Point mutations in a nanobody against a DUF192 protein

The target was a DUF192 domain-containing protein from Solirubrobacterales, possibly a single domain of it.

Target sequence: MTRFCEPPARVLPGGLRVYTARTPRSRTLGLAWLPSMDPAAALHFPRCRSVHTFGMRFALDLVWLDAAGAVLRVDRDVPPRRLRSCRRARSVVEVAAGRAAAFVAAGL

Starting nanobody, numbered sequentially along the chain: QVQLVESGGGLVQAGGSLRLSCAASGSNLSDYGVGWYRQAPGKQRELVAAIDPGGGTYYADSVKGRFTLSRDNAKNTVYLQMNSLKPEDTAVYYCNVADDDDYWGQGTQVTVSS

The two are predicted to dock like this:
Amino acid sequence: MTRFCEPPARVLPGGLRVYTARTPRSRTLGLAWLPSMDPAAALHFPRCRSVHTFGMRFALDLVWLDAAGAVLRVDRDVPPRRLRSCRRARSVVEVAAGRAAAFVAAGL
Amino acid sequence: QVQLVESGGGLVQAGGSLRLSCAASGSNLSDYGVGWYRQAPGKQRELVAAIDPGGGTYYADSVKGRFTLSRDNAKNTVYLQMNSLKPEDTAVYYCNVADDDDYWGQGTQVTVSS
């Protein structure tokens, strides 16, 4: 995974790690062409209200955040070739499908 | 809520061109990714092209190199330029900011004759 900053911006309880995307603009393809995503990793796109999964090879959960970092909405099991938007969001976190609940519970 | 209206469809010969427009009202489209979708009779709606707020674009393999997205923020409009059209491009074309949205418009019919 070379498309996000190291080290992680946050480490959450349970060894969960949140990385900031290398490109701060809204992009859906931070994980494109990869066969899978580490279930303990999350990718945070700051200043992002829309994502598209064109070119993805696996499904994602999306966690939409407001300016204060509060969870506005969780989109679960978003397959490749989709467009999602959250009008009130300021950022979005991408995790492997099925992982949003764990990250939210850990204090994302 | 973003409200979107599609226009620019029509009947065209294979190899021809059309430009579709997606005009927004009620919201500023520059804050959103916009997708162009198409649905042929008896088929599911599919995303064929998308543009993000930063201007990044993606295209389905079936249209790559033939279709081009652009955004005119002053007119609150996204365009889909369709070149080298083929009969298999025949469909109703829709624009939207999310493919799970309940607020699909009527779309604009594109018919490509051989």

Every structure and binding outcome described here was computed rather than measured.

The first mutant carried G33A in the nanobody's CDR1, where the backbone of Gly33 hydrogen-bonded to target Ser50. Predicted affinity increased, and this became the current lead. Ala33 kept the hydrogen bond, while the neighboring Tyr32 traded target Arg87 for Ser50 and nanobody Leu47 left target Arg82. Alanine is less flexible than glycine, so it may have steadied the loop.

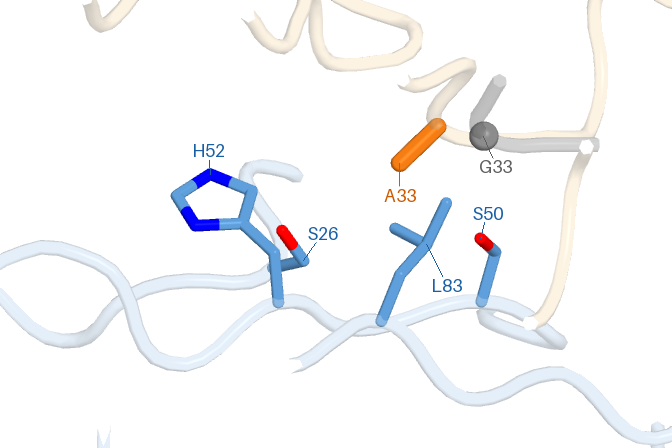
G33A near target Ser50, His52 and Leu83, with the old side chain in gray, the new one in orange and target residues in blue. Here and below, any dashes link polar atoms that lie close in one sampled model; the description keeps to bonds found in a majority of the models.

G35N replaced a CDR1 glycine that only grazed target Leu83. Computed binding went down sharply, and the mutation was dropped. No reliable complex was predicted, perhaps because there was too little room for a side chain.

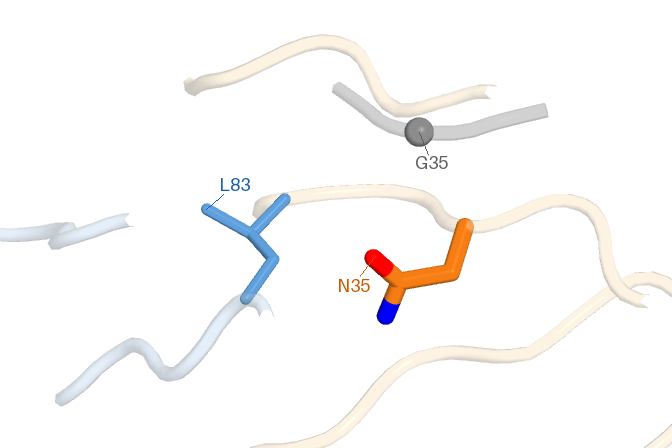
G35N beside target Leu83.

In CDR3, A98L enlarged an alanine that lightly touched target Leu83 and Ser85. Predicted affinity fell steeply, so Ala98 stayed. The mutant had no dependable binding pose. Leucine may have been too bulky to lie so close to this target strand.

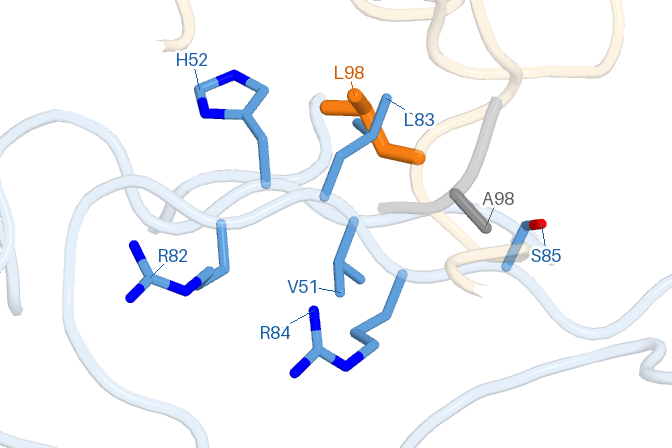
A98L with the target strand from Arg82 to Ser85.

Y58N removed a CDR2 aromatic ring that rested against target His52 and Phe54. The mutant ranked about level with the current lead and was not adopted. Asn58 touched both residues and added a hydrogen bond to His52, which may have offset the smaller surface. Elsewhere, nanobody Tyr32 left target Ser50, and nanobody Asp100 moved away from the like-charged target Asp75.

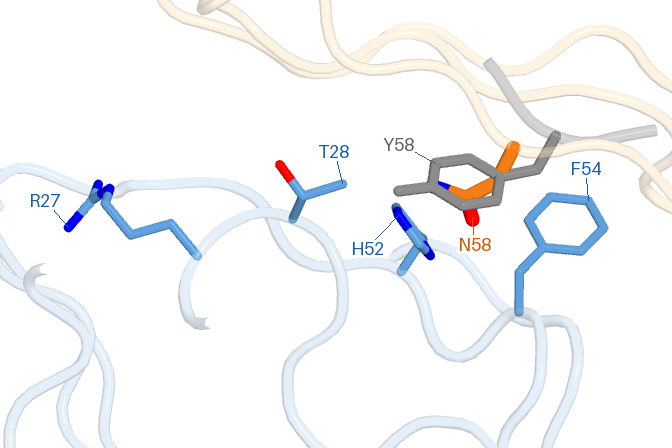
Y58N near target His52 and Phe54.

G35E put an acidic side chain on the CDR1 glycine at the edge of target Leu83. This mutant ranked far lower and was discarded. As with asparagine, no trustworthy pose emerged, which suggested either crowding or a poor setting for polar groups.

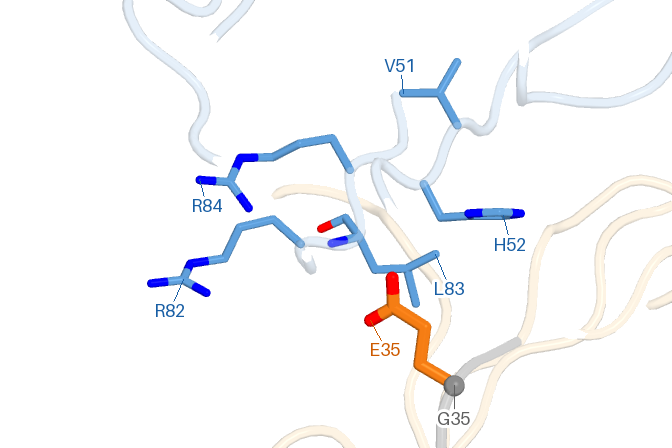
G35E near target His52, Arg82 and Leu83.

D31E lengthened a CDR1 aspartate that lay against target Arg49. Predicted affinity was essentially unchanged, and Asp31 was retained. Glu31 made a salt bridge and a backbone hydrogen bond with Arg49 and reached target Arg47, while nanobody Tyr58 lost target His52. The gains and the loss may have canceled, a reminder that a new salt bridge need not improve a design.

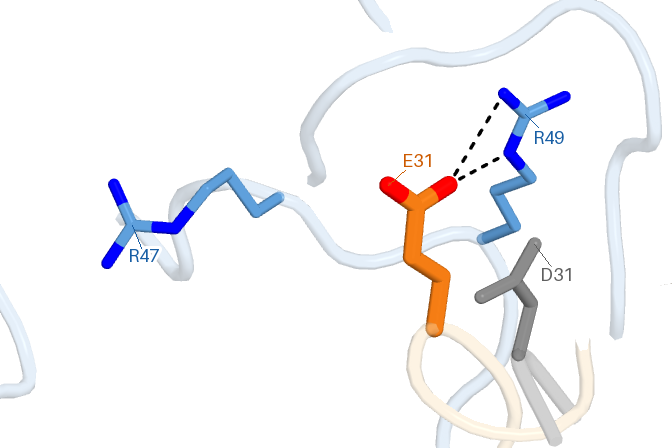
D31E with target Arg47 and Arg49.

G35L placed a hydrophobic side chain on the same CDR1 glycine that skimmed target Leu83. Computed binding again went far down, with no credible pose, and Gly35 remained. Since neutral polar, charged and nonpolar replacements had fared alike, the likely problem was side-chain bulk or a backbone shape that needed glycine.

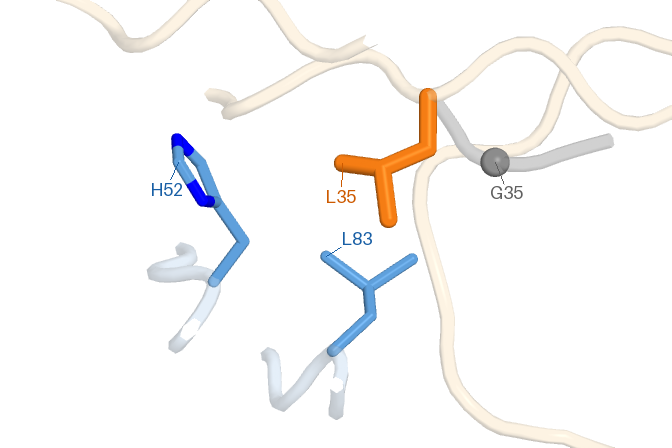
G35L near target His52 and Leu83.

S27G removed the side chain of a CDR1 serine that made only glancing contact with target Arg87. Predicted affinity decreased greatly, and the mutant was set aside. It gave no convincing complex. The loss of so faint a contact did not explain this, although glycine might have loosened the loop.

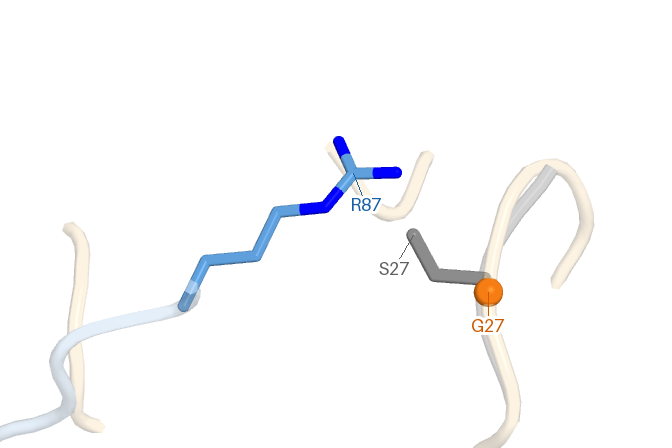
S27G with target Arg87.

P53L changed a CDR2 proline that had no consistent contact with the target. Predicted affinity rose, and the mutant, which also carried G33A, became the current lead. The nanobody settled into a shifted pose, with Leu53 against target Arg49 and Arg87. Nanobody Tyr32 left target Arg49 and Ser50 to lie against Arg87 and hydrogen-bond to it. Nanobody Asp31 also left Arg49, while framework Tyr37 gained target Arg82. Arginine has a hydrocarbon stem beneath its charged tip, and covering such stems with leucine may have helped, as may freeing the backbone from proline.

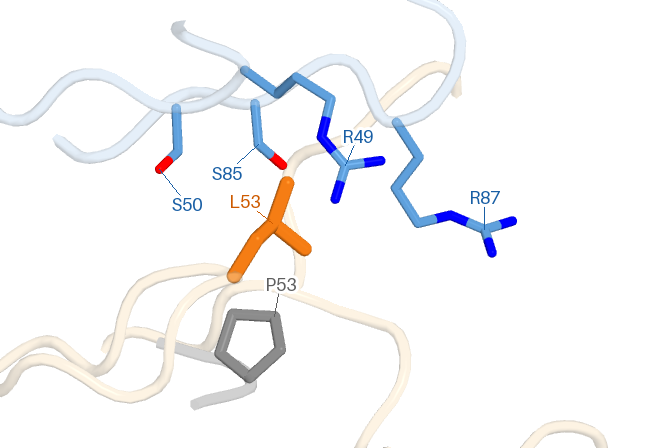
P53L with target Arg49, Ser50, Ser85 and Arg87.

Y58N was then made in this new background, where the CDR2 tyrosine still lay on target His52 and Phe54. This time the mutant ranked much lower, and it was rejected. Asn58 touched only Phe54, and the pose moved. Despite some new contacts, including a salt bridge from nanobody Asp31 to target Arg49, nanobody Tyr37 lost target Arg82 and Leu83, and Tyr32 lost its hydrogen bond to target Arg87. Asparagine had perhaps been tolerated earlier because it could bond to His52 in that pose. A mutation that is neutral in one lead can be costly in another.

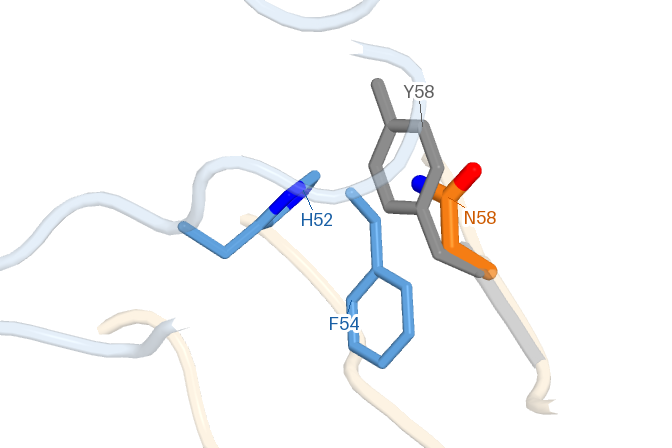
Y58N with target His52 and Phe54.

Y58W substituted a larger ring for that tyrosine on target His52 and Phe54. Predicted affinity fell a long way, so Tyr58 was kept. Trp58 found no stable contact and the pose shifted, costing framework Tyr37 its contact with target Arg82, and framework Glu46 and Leu47 interactions with target Arg81. Being aromatic was apparently not enough, and tryptophan probably fitted the site poorly.

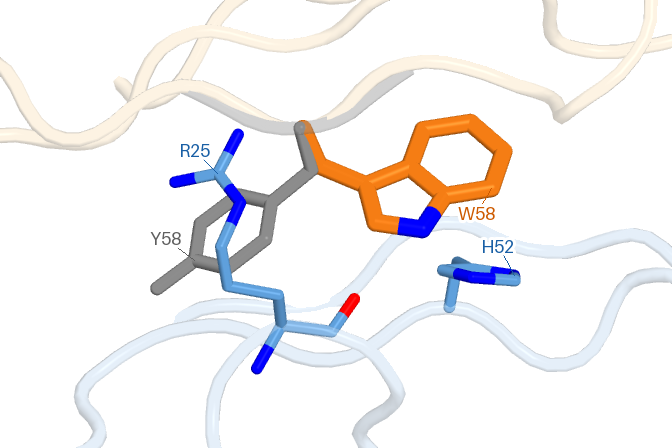
Y58W near target Arg25 and His52.

Back in CDR1, Y32H replaced the tyrosine that leaned on target Arg87 and hydrogen-bonded to it. Computed binding went down, leaving the current lead in place. His32 hardly reached Arg87, and nanobody Asp99 lost a backbone hydrogen bond to target Arg73. Histidine was probably too short to reproduce what tyrosine's ring and hydroxyl offered the arginine.

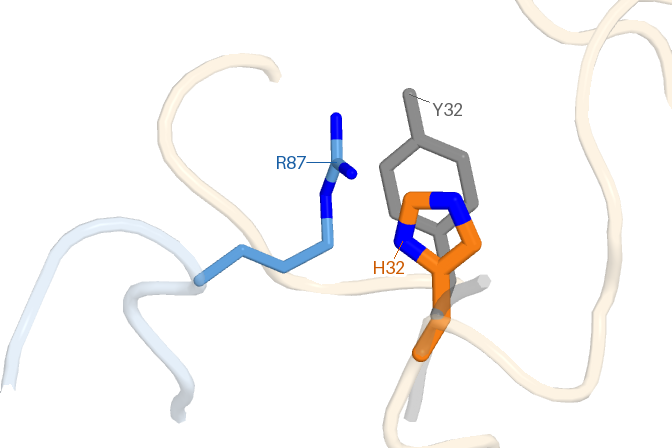
Y32H beside target Arg87.

D100T neutralized a CDR3 aspartate that formed salt bridges with target Arg73 and Arg88. Predicted affinity decreased, and the aspartate stayed. Thr100 made no lasting contact, and nanobody Tyr32 lost its hydrogen bond to target Arg87. The negative charge had likely helped hold CDR3 against this basic patch.

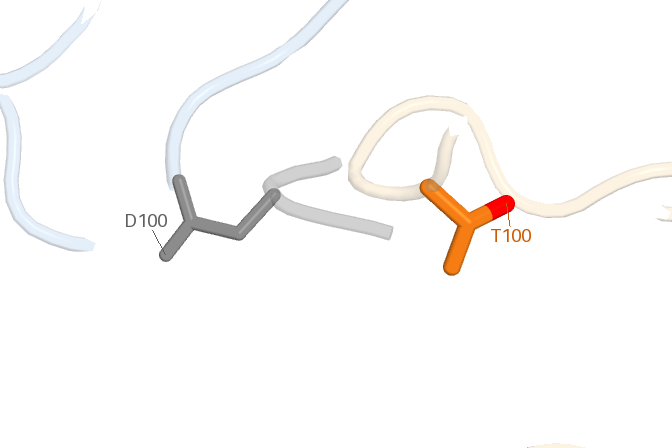
D100T, with no target residue close enough to be drawn.

D52I exchanged a CDR2 aspartate that just brushed target Ser50 for a branched hydrophobic residue. Computed binding went up, and the mutation joined G33A and P53L in the current lead. Ile52 packed against Ser50, the adjacent Leu53 gained a backbone hydrogen bond to that serine, and nanobody Asp102 formed a salt bridge with target Arg84. Burying a charge without a partner is costly, so replacing the aspartate may have let the loop sit closer.

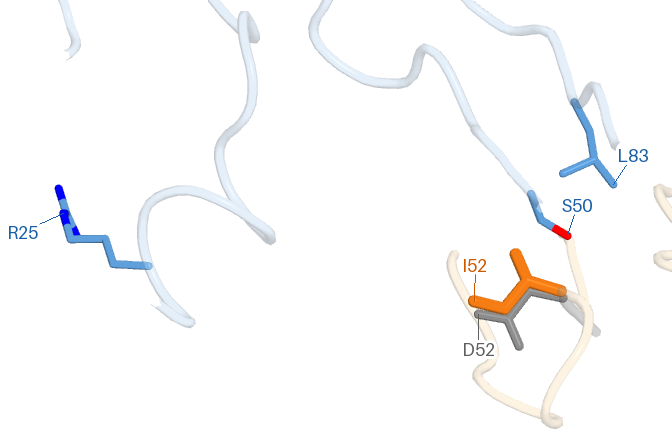
D52I with target Arg25, Ser50 and Leu83.

L53Y altered the CDR2 leucine that touched target Arg49 and Arg87 and bonded to Ser50 through its backbone. The mutant ranked lower and was not carried forward. Tyr53 kept only the Arg49 contact, and nanobody Tyr32 lost its hydrogen bond to Arg87. The long, rigid ring probably fitted between the arginines less well than leucine.

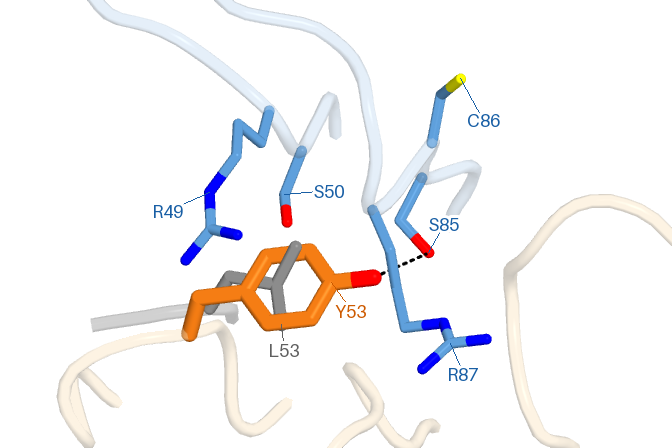
L53Y with target Arg49, Ser50 and Arg87.

D99Y replaced a well-connected CDR3 aspartate, which formed a salt bridge with target Arg87, touched Cys86, and hydrogen-bonded to Arg73, Ser85 and the Arg87 backbone. Predicted affinity fell sharply, and Asp99 was retained. The mutant could not be placed reliably on the target. Tyrosine removed the charge and added bulk, either of which could have broken this network.

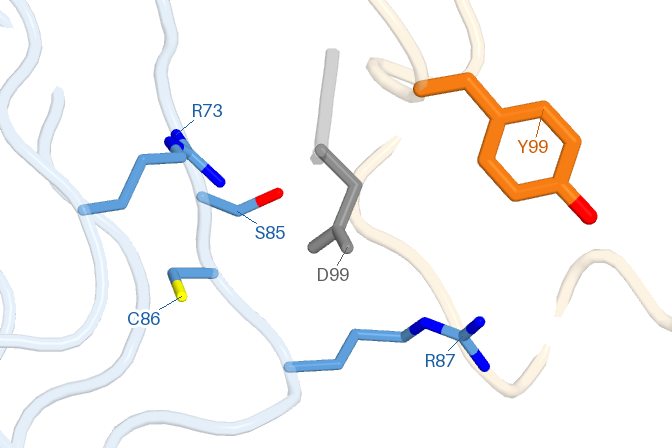
D99Y with target Arg73, Ser85, Cys86 and Arg87.

The best design overall combined G33A, D52I and P53L. It ranked far higher than the starting nanobody, and its interface was predicted with confidence.

Final sequence: QVQLVESGGGLVQAGGSLRLSCAASGSNLSDYAVGWYRQAPGKQRELVAAIILGGGTYYADSVKGRFTLSRDNAKNTVYLQMNSLKPEDTAVYYCNVADDDDYWGQGTQVTVSS

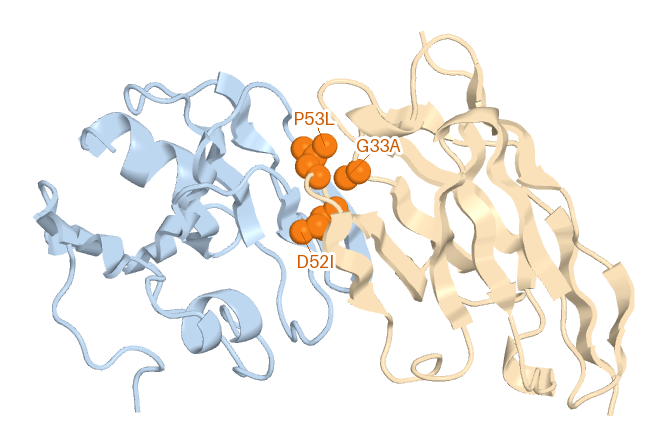
The final complex, with the target in pale blue, the nanobody in pale orange and the mutated side chains as orange spheres.

Against this arginine-rich surface, the predictions favored negative charge where it had direct partners: nanobody Asp99 with target Arg87, and Asp100 with target Arg73 and Arg88. Around target Arg49, Ser50 and Arg87, they favored aliphatic side chains in CDR2, Ile52 and Leu53, along with Tyr32 against Arg87 and alanine over glycine at nanobody position 33. In the final pose, tyrosine was the preferred residue at nanobody position 58, covering target His52 and Phe54.

The target strand from Arg81 to Ser85 was held by framework Tyr37, Arg45, Glu46 and Leu47, the backbone of Ala98, and Asp102, although only Ala98 among these was mutated. Beside this strand, the predictions favored keeping nanobody Gly35 and Ala98 small. They argued against larger residues at those positions, glycine at nanobody position 27, bulkier aromatics at 53 or 58, and replacements that removed the charge of Asp99 or Asp100.